# Minibinder against an AA1-like domain-containing protein from Dothideomycetes

Target sequence: MHYLTFTALLLPALSFASPLTARQNPACTPTSYDITDYVYTETTDTANPDADSAHINFSFSSHFVVGAPVVDPAQGSVSCDANSSDGSGGSVPNENECSSGRRNFYFALRGPQERADFQLIHSWQCEGHEWMSSTPHRVDPLNCSDSTEGTVTTRTCTGGPDTFAPQNVRQICSTPTCP

Starting binder: MLKIDFVRITVEYEDDDGEEREKVVILLVNEDSDDLEELVERAKRAALKRVFPNEFSDDDDADYAMREFGVKEMEFDIFYESGYRITIKEKVEQ

All structures and effects were computed, and none was measured by experiment.

## Binder strands 1 and 4

Grafting aspartate 5 to asparagine and phenylalanine 6 to tyrosine onto the starting binder greatly loosened its predicted grip. Asp5 had formed a salt bridge with target Arg170, and Phe6 had rested against target Ile121 and Met132. The mutant could not be placed reliably, so its contacts were unknown. Lost charge or a hydroxyl on a greasy patch could have been responsible.

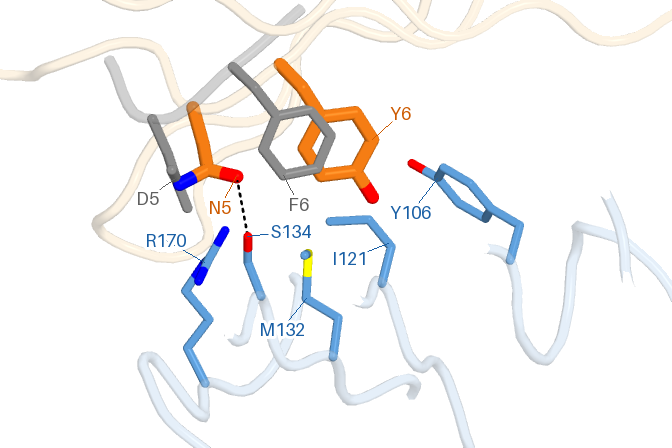
Phenylalanine 6 to tyrosine and aspartate 5 to asparagine near target Ile121, Met132 and Arg170, with old side chains gray, new ones orange and target residues blue. The close-ups each come from a single predicted structure, whose polar contacts are dashed; the text goes by what most predictions agree on, which may be fewer bonds.

Once threonine 10 to isoleucine, valine 25 to threonine and arginine 85 to lysine were made, the modelled interaction was undermined. Ile10 settled against target Arg102, which threonine had only grazed, and position 25 stayed marginal. Lys85 kept the contacts with target Ile172 and Cys173 but lost the salt bridge to Glu130. Binder Ile26 also lost its backbone hydrogen bond to target Glu95. These polar losses may have outweighed the added packing.

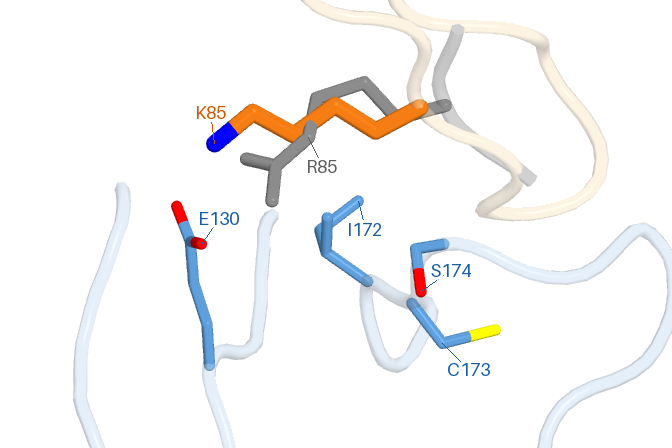
Arginine 85 to lysine, with target Glu130, Ile172 and Cys173.

Introducing valine 25 to arginine and glycine 83 to aspartate sharply lowered the predicted affinity, so the starting design remained the incumbent. Arg25 leaned on target Glu95, but the binder shifted and the backbone hydrogen bond between position 83 and target Cys173 disappeared. Binder Tyr84 also left target Ser174. A charged side chain may have fitted poorly where the two backbones met.

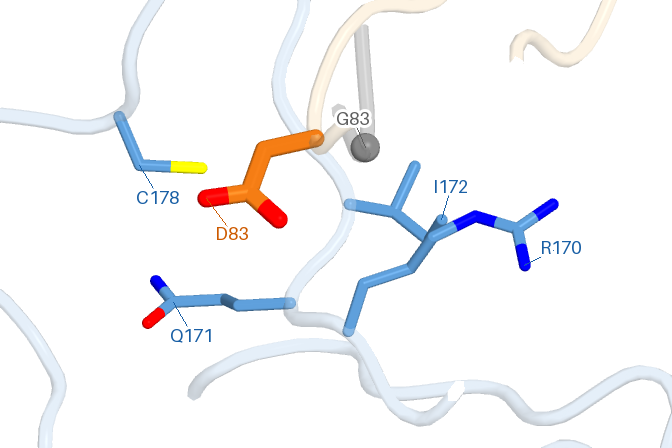
Glycine 83 to aspartate, with target Arg170, Gln171, Ile172 and Cys178.

With arginine 8 to lysine and glycine 83 to valine, the predicted advantage went to the incumbent by a wide margin. Lys8 only brushed target Tyr106, on which arginine had rested. Val83 kept the backbone bond to target Cys173 and added packing against Gln171, Thr177 and Cys178. Extra contact was not enough, and both failed replacements hinted that position 83 suited glycine, although neither was tested alone.

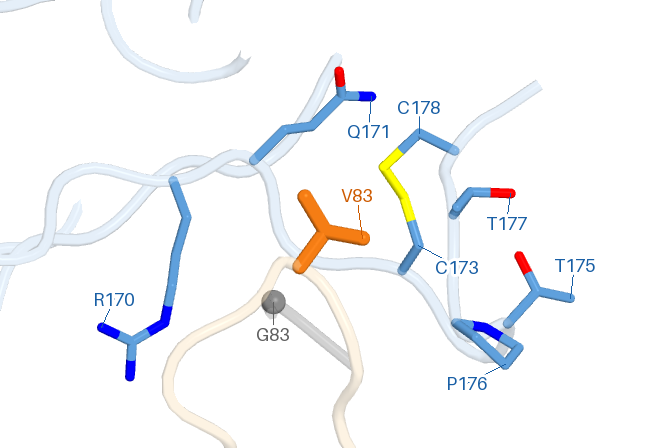
Glycine 83 to valine, with target Gln171, Cys173, Thr177 and Cys178.

## Binder strand 2 and the target's Glu97–Arg103 stretch

Predicted binding after threonine 10 to isoleucine, valine 24 to glycine and arginine 85 to lysine was better, and this mutant became the incumbent. Position 24 traded packing on target Arg102 for a backbone hydrogen bond to Glu97. Ile10 lay against target Arg102 and Arg103, Lys85 retained the bridge to target Glu130, and binder Arg8 gained one there too. Binder Arg50 gained a hydrogen bond to the backbone of target Glu95. Since the edits at 10 and 85 had appeared in a weaker mutant, Gly24 was the likeliest difference, perhaps by letting the strand approach more closely.

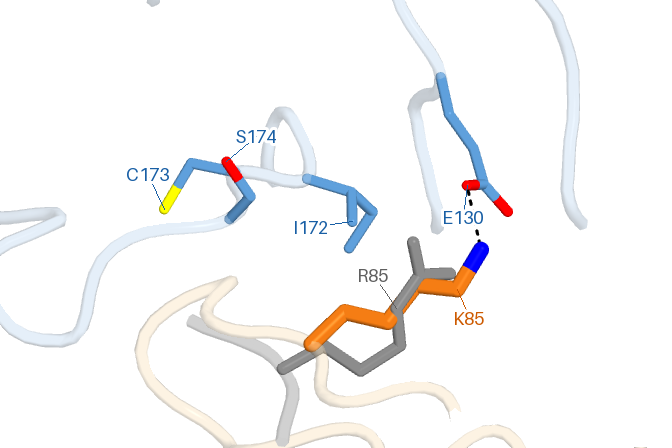
Arginine 85 to lysine, with target Glu130, Ile172, Cys173 and Ser174.

The mutant with glutamate 22 to tryptophan and valine 25 to threonine was predicted to bind tighter, and both edits were kept. Glu22 had held target Arg102 through a salt bridge, a backbone hydrogen bond and packing, of which Trp22 kept only the packing. An indole can lie favorably against arginine's flat, charged end, which might explain the gain. Thr25 remained peripheral.

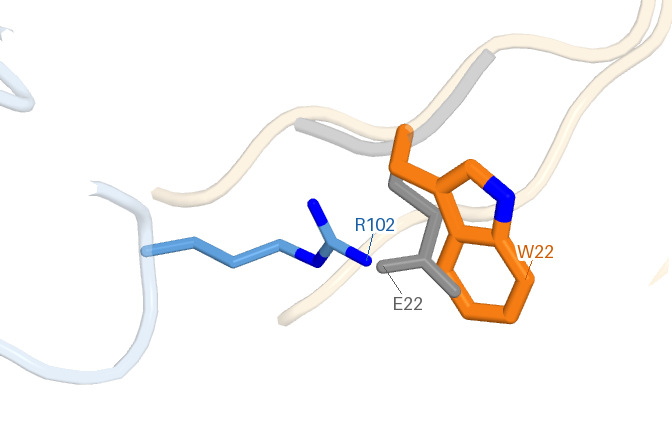
Glutamate 22 to tryptophan, with target Arg102.

## Binder position 84 and helix 1

Grafting glutamate 81 to aspartate and tyrosine 84 to tryptophan onto the incumbent left its predicted grip about unchanged, and neither was retained. Either acid at 81 only skimmed target Arg170. Trp84 covered target Ser174, Thr175 and Pro176 as tyrosine had, so the larger ring apparently added little.

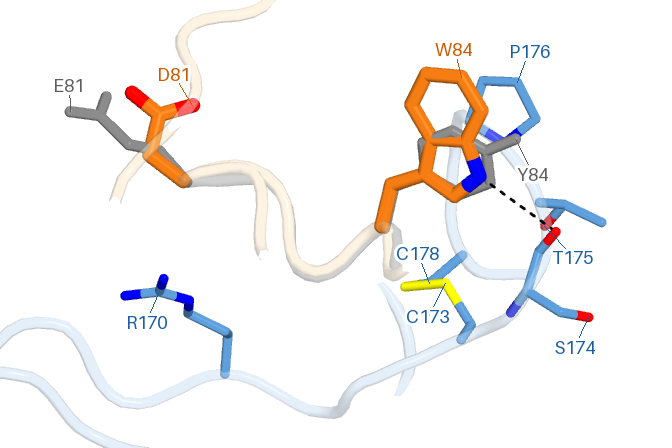
Tyrosine 84 to tryptophan and glutamate 81 to aspartate, with target Arg170, Ser174, Thr175 and Pro176.

Once arginine 50 to asparagine and tyrosine 84 to methionine were made, the computed interaction weakened. Arg50 had reached from the binder's helix to rest on target Pro93 and hydrogen-bond with Asn96 and the Glu95 backbone. The shorter asparagine scarcely reached that surface. Met84 kept target Thr175 and Pro176 but not Ser174, so the loss at 50 looked the more serious.

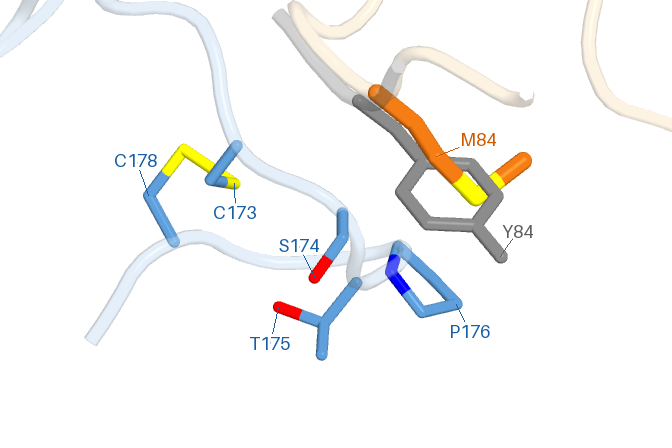
Tyrosine 84 to methionine, with target Ser174, Thr175 and Pro176.

## Binder strands 3 and 4 around target Met132 and Ile172

Introducing glycine 24 to aspartate and phenylalanine 79 to tryptophan greatly lowered the predicted affinity. Gly24 had bonded to target Glu97, and Phe79 had sat against target Met132 and Ile172. No dependable binding arrangement emerged for the mutant. Aspartate might have repelled Glu97, or tryptophan might have been too bulky.

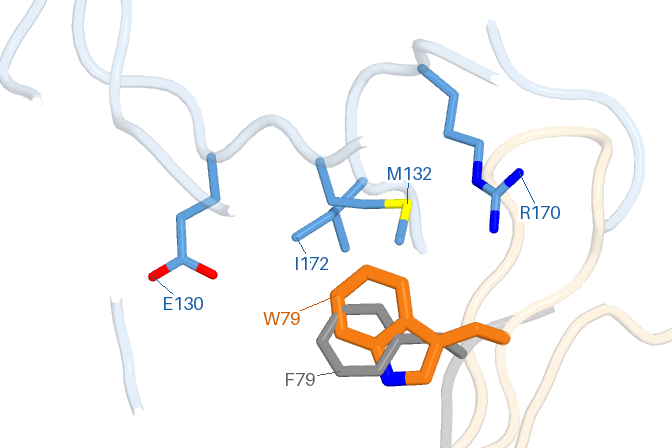
Phenylalanine 79 to tryptophan, with target Glu130, Met132, Arg170 and Ile172.

Set against the incumbent, isoleucine 9 to valine with lysine 85 to arginine gave a predicted tie and was not adopted. Position 9 gave up only a faint touch on target Tyr106. Arg85 reproduced lysine's contacts with target Glu130, Ile172 and Cys173, although binder Arg8 lost its bridge to Glu130. Either long, positive side chain seemed to serve at 85.

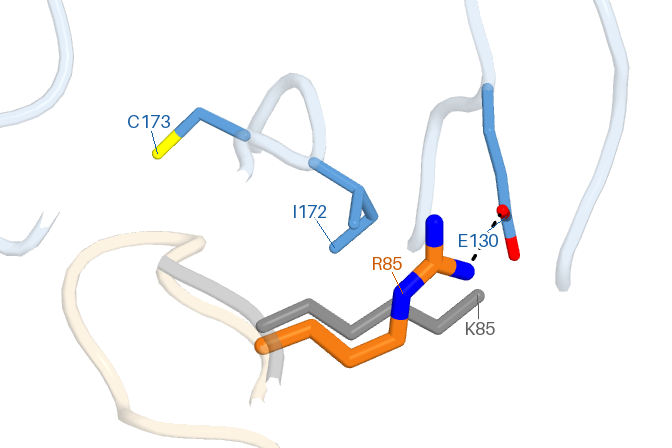
Lysine 85 to arginine, with target Glu130, Ile172 and Cys173.

Modelled binding after glutamate 75 to glutamine, phenylalanine 79 to leucine and lysine 85 to arginine was far worse than the incumbent's. Neutral Gln75 lost the salt bridge to target Arg103, and Leu79 kept target Met132 but not Ile172. Binder Arg8 switched from target Glu130 to Glu95, and binder Ile10 came off target Arg102. Arg85 preserved its contacts and had just been tolerated, which pointed to the other edits.

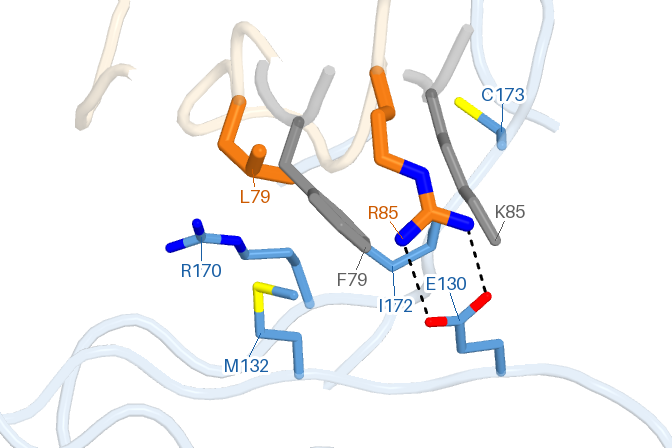
Lysine 85 to arginine and phenylalanine 79 to leucine, with target Glu130, Met132, Ile172 and Cys173.

The mutant with isoleucine 10 to threonine, arginine 50 to asparagine and tyrosine 84 to leucine was predicted to bind much more weakly. Thr10 gave up the packing on target Arg102 and Arg103, Asn50 made no lasting contact, and Leu84 lost target Ser174. Several separate footholds thus weakened together, and none could be blamed alone.

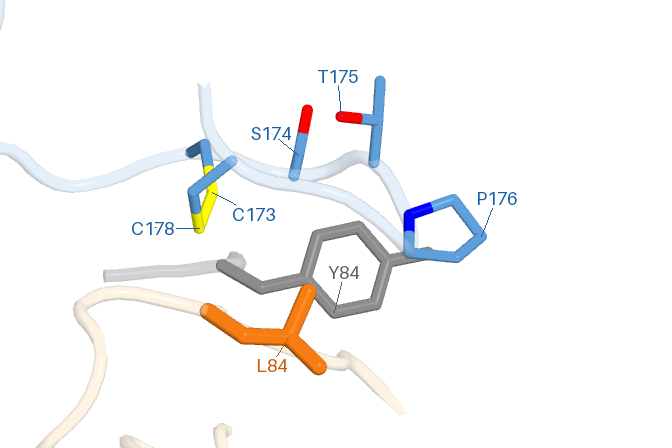
Tyrosine 84 to leucine, with target Ser174, Thr175 and Pro176.

Grafting threonine 25 to valine, phenylalanine 79 to valine and tyrosine 84 to leucine onto the incumbent left its predicted grip much the same, so the incumbent stayed. Position 25 remained marginal, Val79 touched target Met132 without Ile172, and Leu84 rested on target Ser174 and Thr175. Binder Arg8 and Leu28 gained contacts with target Ser123 and Ala108, respectively. Neither aromatic ring seemed essential, which shifted suspicion for the two preceding losses toward positions 75, 10 and 50.

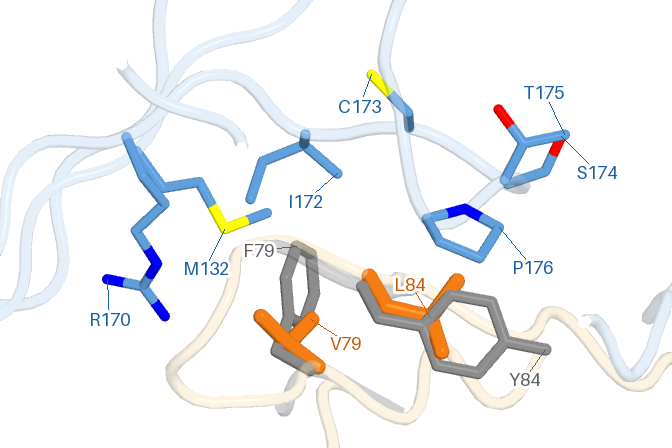
Tyrosine 84 to leucine and phenylalanine 79 to valine, with the old binder laid onto the new pose beside target Met132, Ile172, Ser174 and Thr175.

## Binder strand 1 and outlying positions

Once leucine 2 to methionine, aspartate 5 to asparagine and aspartate 77 to asparagine were made, the predicted interaction was about preserved, and the edits were dropped. Met2 drew back from target Pro176, Asn5 lost the bridge to target Arg170, and position 77 still just grazed target Arg103. That bridge appeared dispensable here, making Tyr6 the likelier problem in the first mutant.

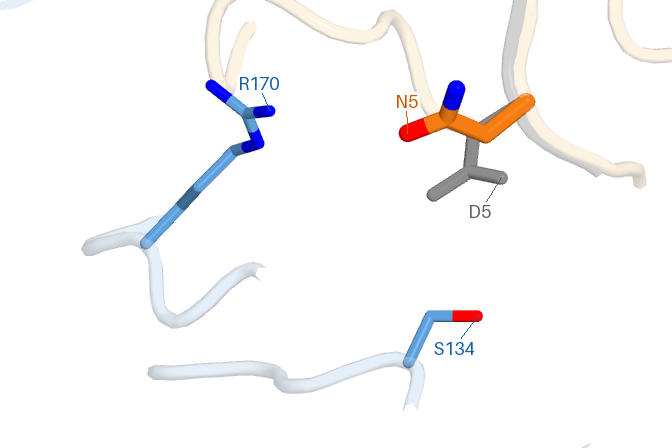
Aspartate 5 to asparagine, with target Ser134 and Arg170.

Introducing phenylalanine 6 to valine, aspartate 32 to glutamate and arginine 67 to lysine raised the predicted affinity, and all were kept. Positions 32 and 67 had no stable target contact before or after. Val6 stayed on target Met132 but left Ile121, which binder Ile26 now reached. Binder Leu28 gained target Ala108, and binder Arg8 hydrogen-bonded to target Ser123. The smaller side chain may have let its neighbors settle closer, though it was not tested alone.

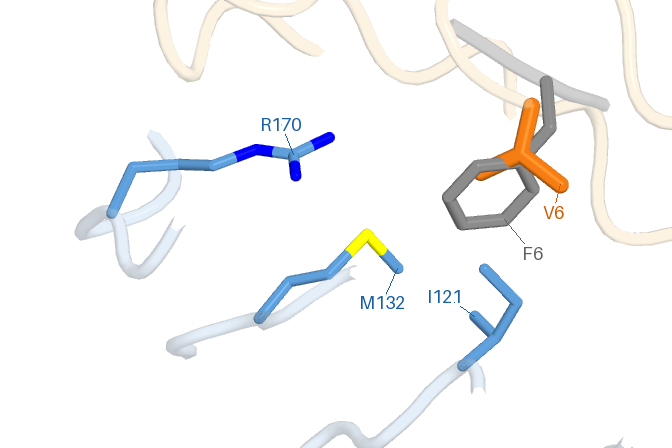
Phenylalanine 6 to valine, with target Ile121, Met132 and Arg170.

## The whole interface

That mutant was the best overall, with a confidently modelled interface and far better predicted binding than the start.

Final binder: MLKIDVVRIIVEYEDDDGEERWKGTILLVNEESDDLEELVERAKRAALKRVFPNEFSDDDDADYAMKEFGVKEMEFDIFYESGYKITIKEKVEQ

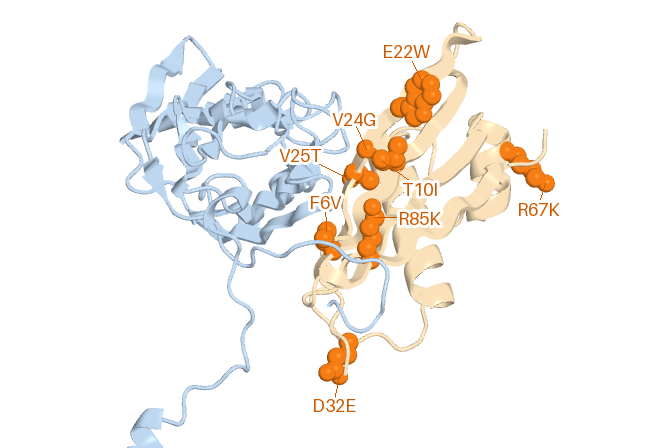
The final complex, with the target pale blue, the binder pale orange and side chains that differ from the start as orange spheres.

The predictions favored nonpolar side chains over the target's sheet: a small Val6 on Met132, Ile26 on Tyr106 and Ile121, and Leu28 on Ala108 and Ile121. Around target Arg102 and Arg103, they favored packing from binder Ile10 and Trp22, with an acid at 75 for Arg103. Long, positive side chains suited binder positions 8 and 85, facing target Glu130, and position 50, reaching target Pro93, Glu95 and Asn96.

Glycine was favored at binder positions 24 and 83, whose backbones bonded to target Glu97 and Cys173. Positions 79 and 84 accepted some smaller hydrophobic residues. The edits to avoid, each seen only in combination, were tyrosine at 6, lysine at 8, aspartate at 24, asparagine at 50, glutamine at 75, tryptophan at 79, and aspartate or valine at 83.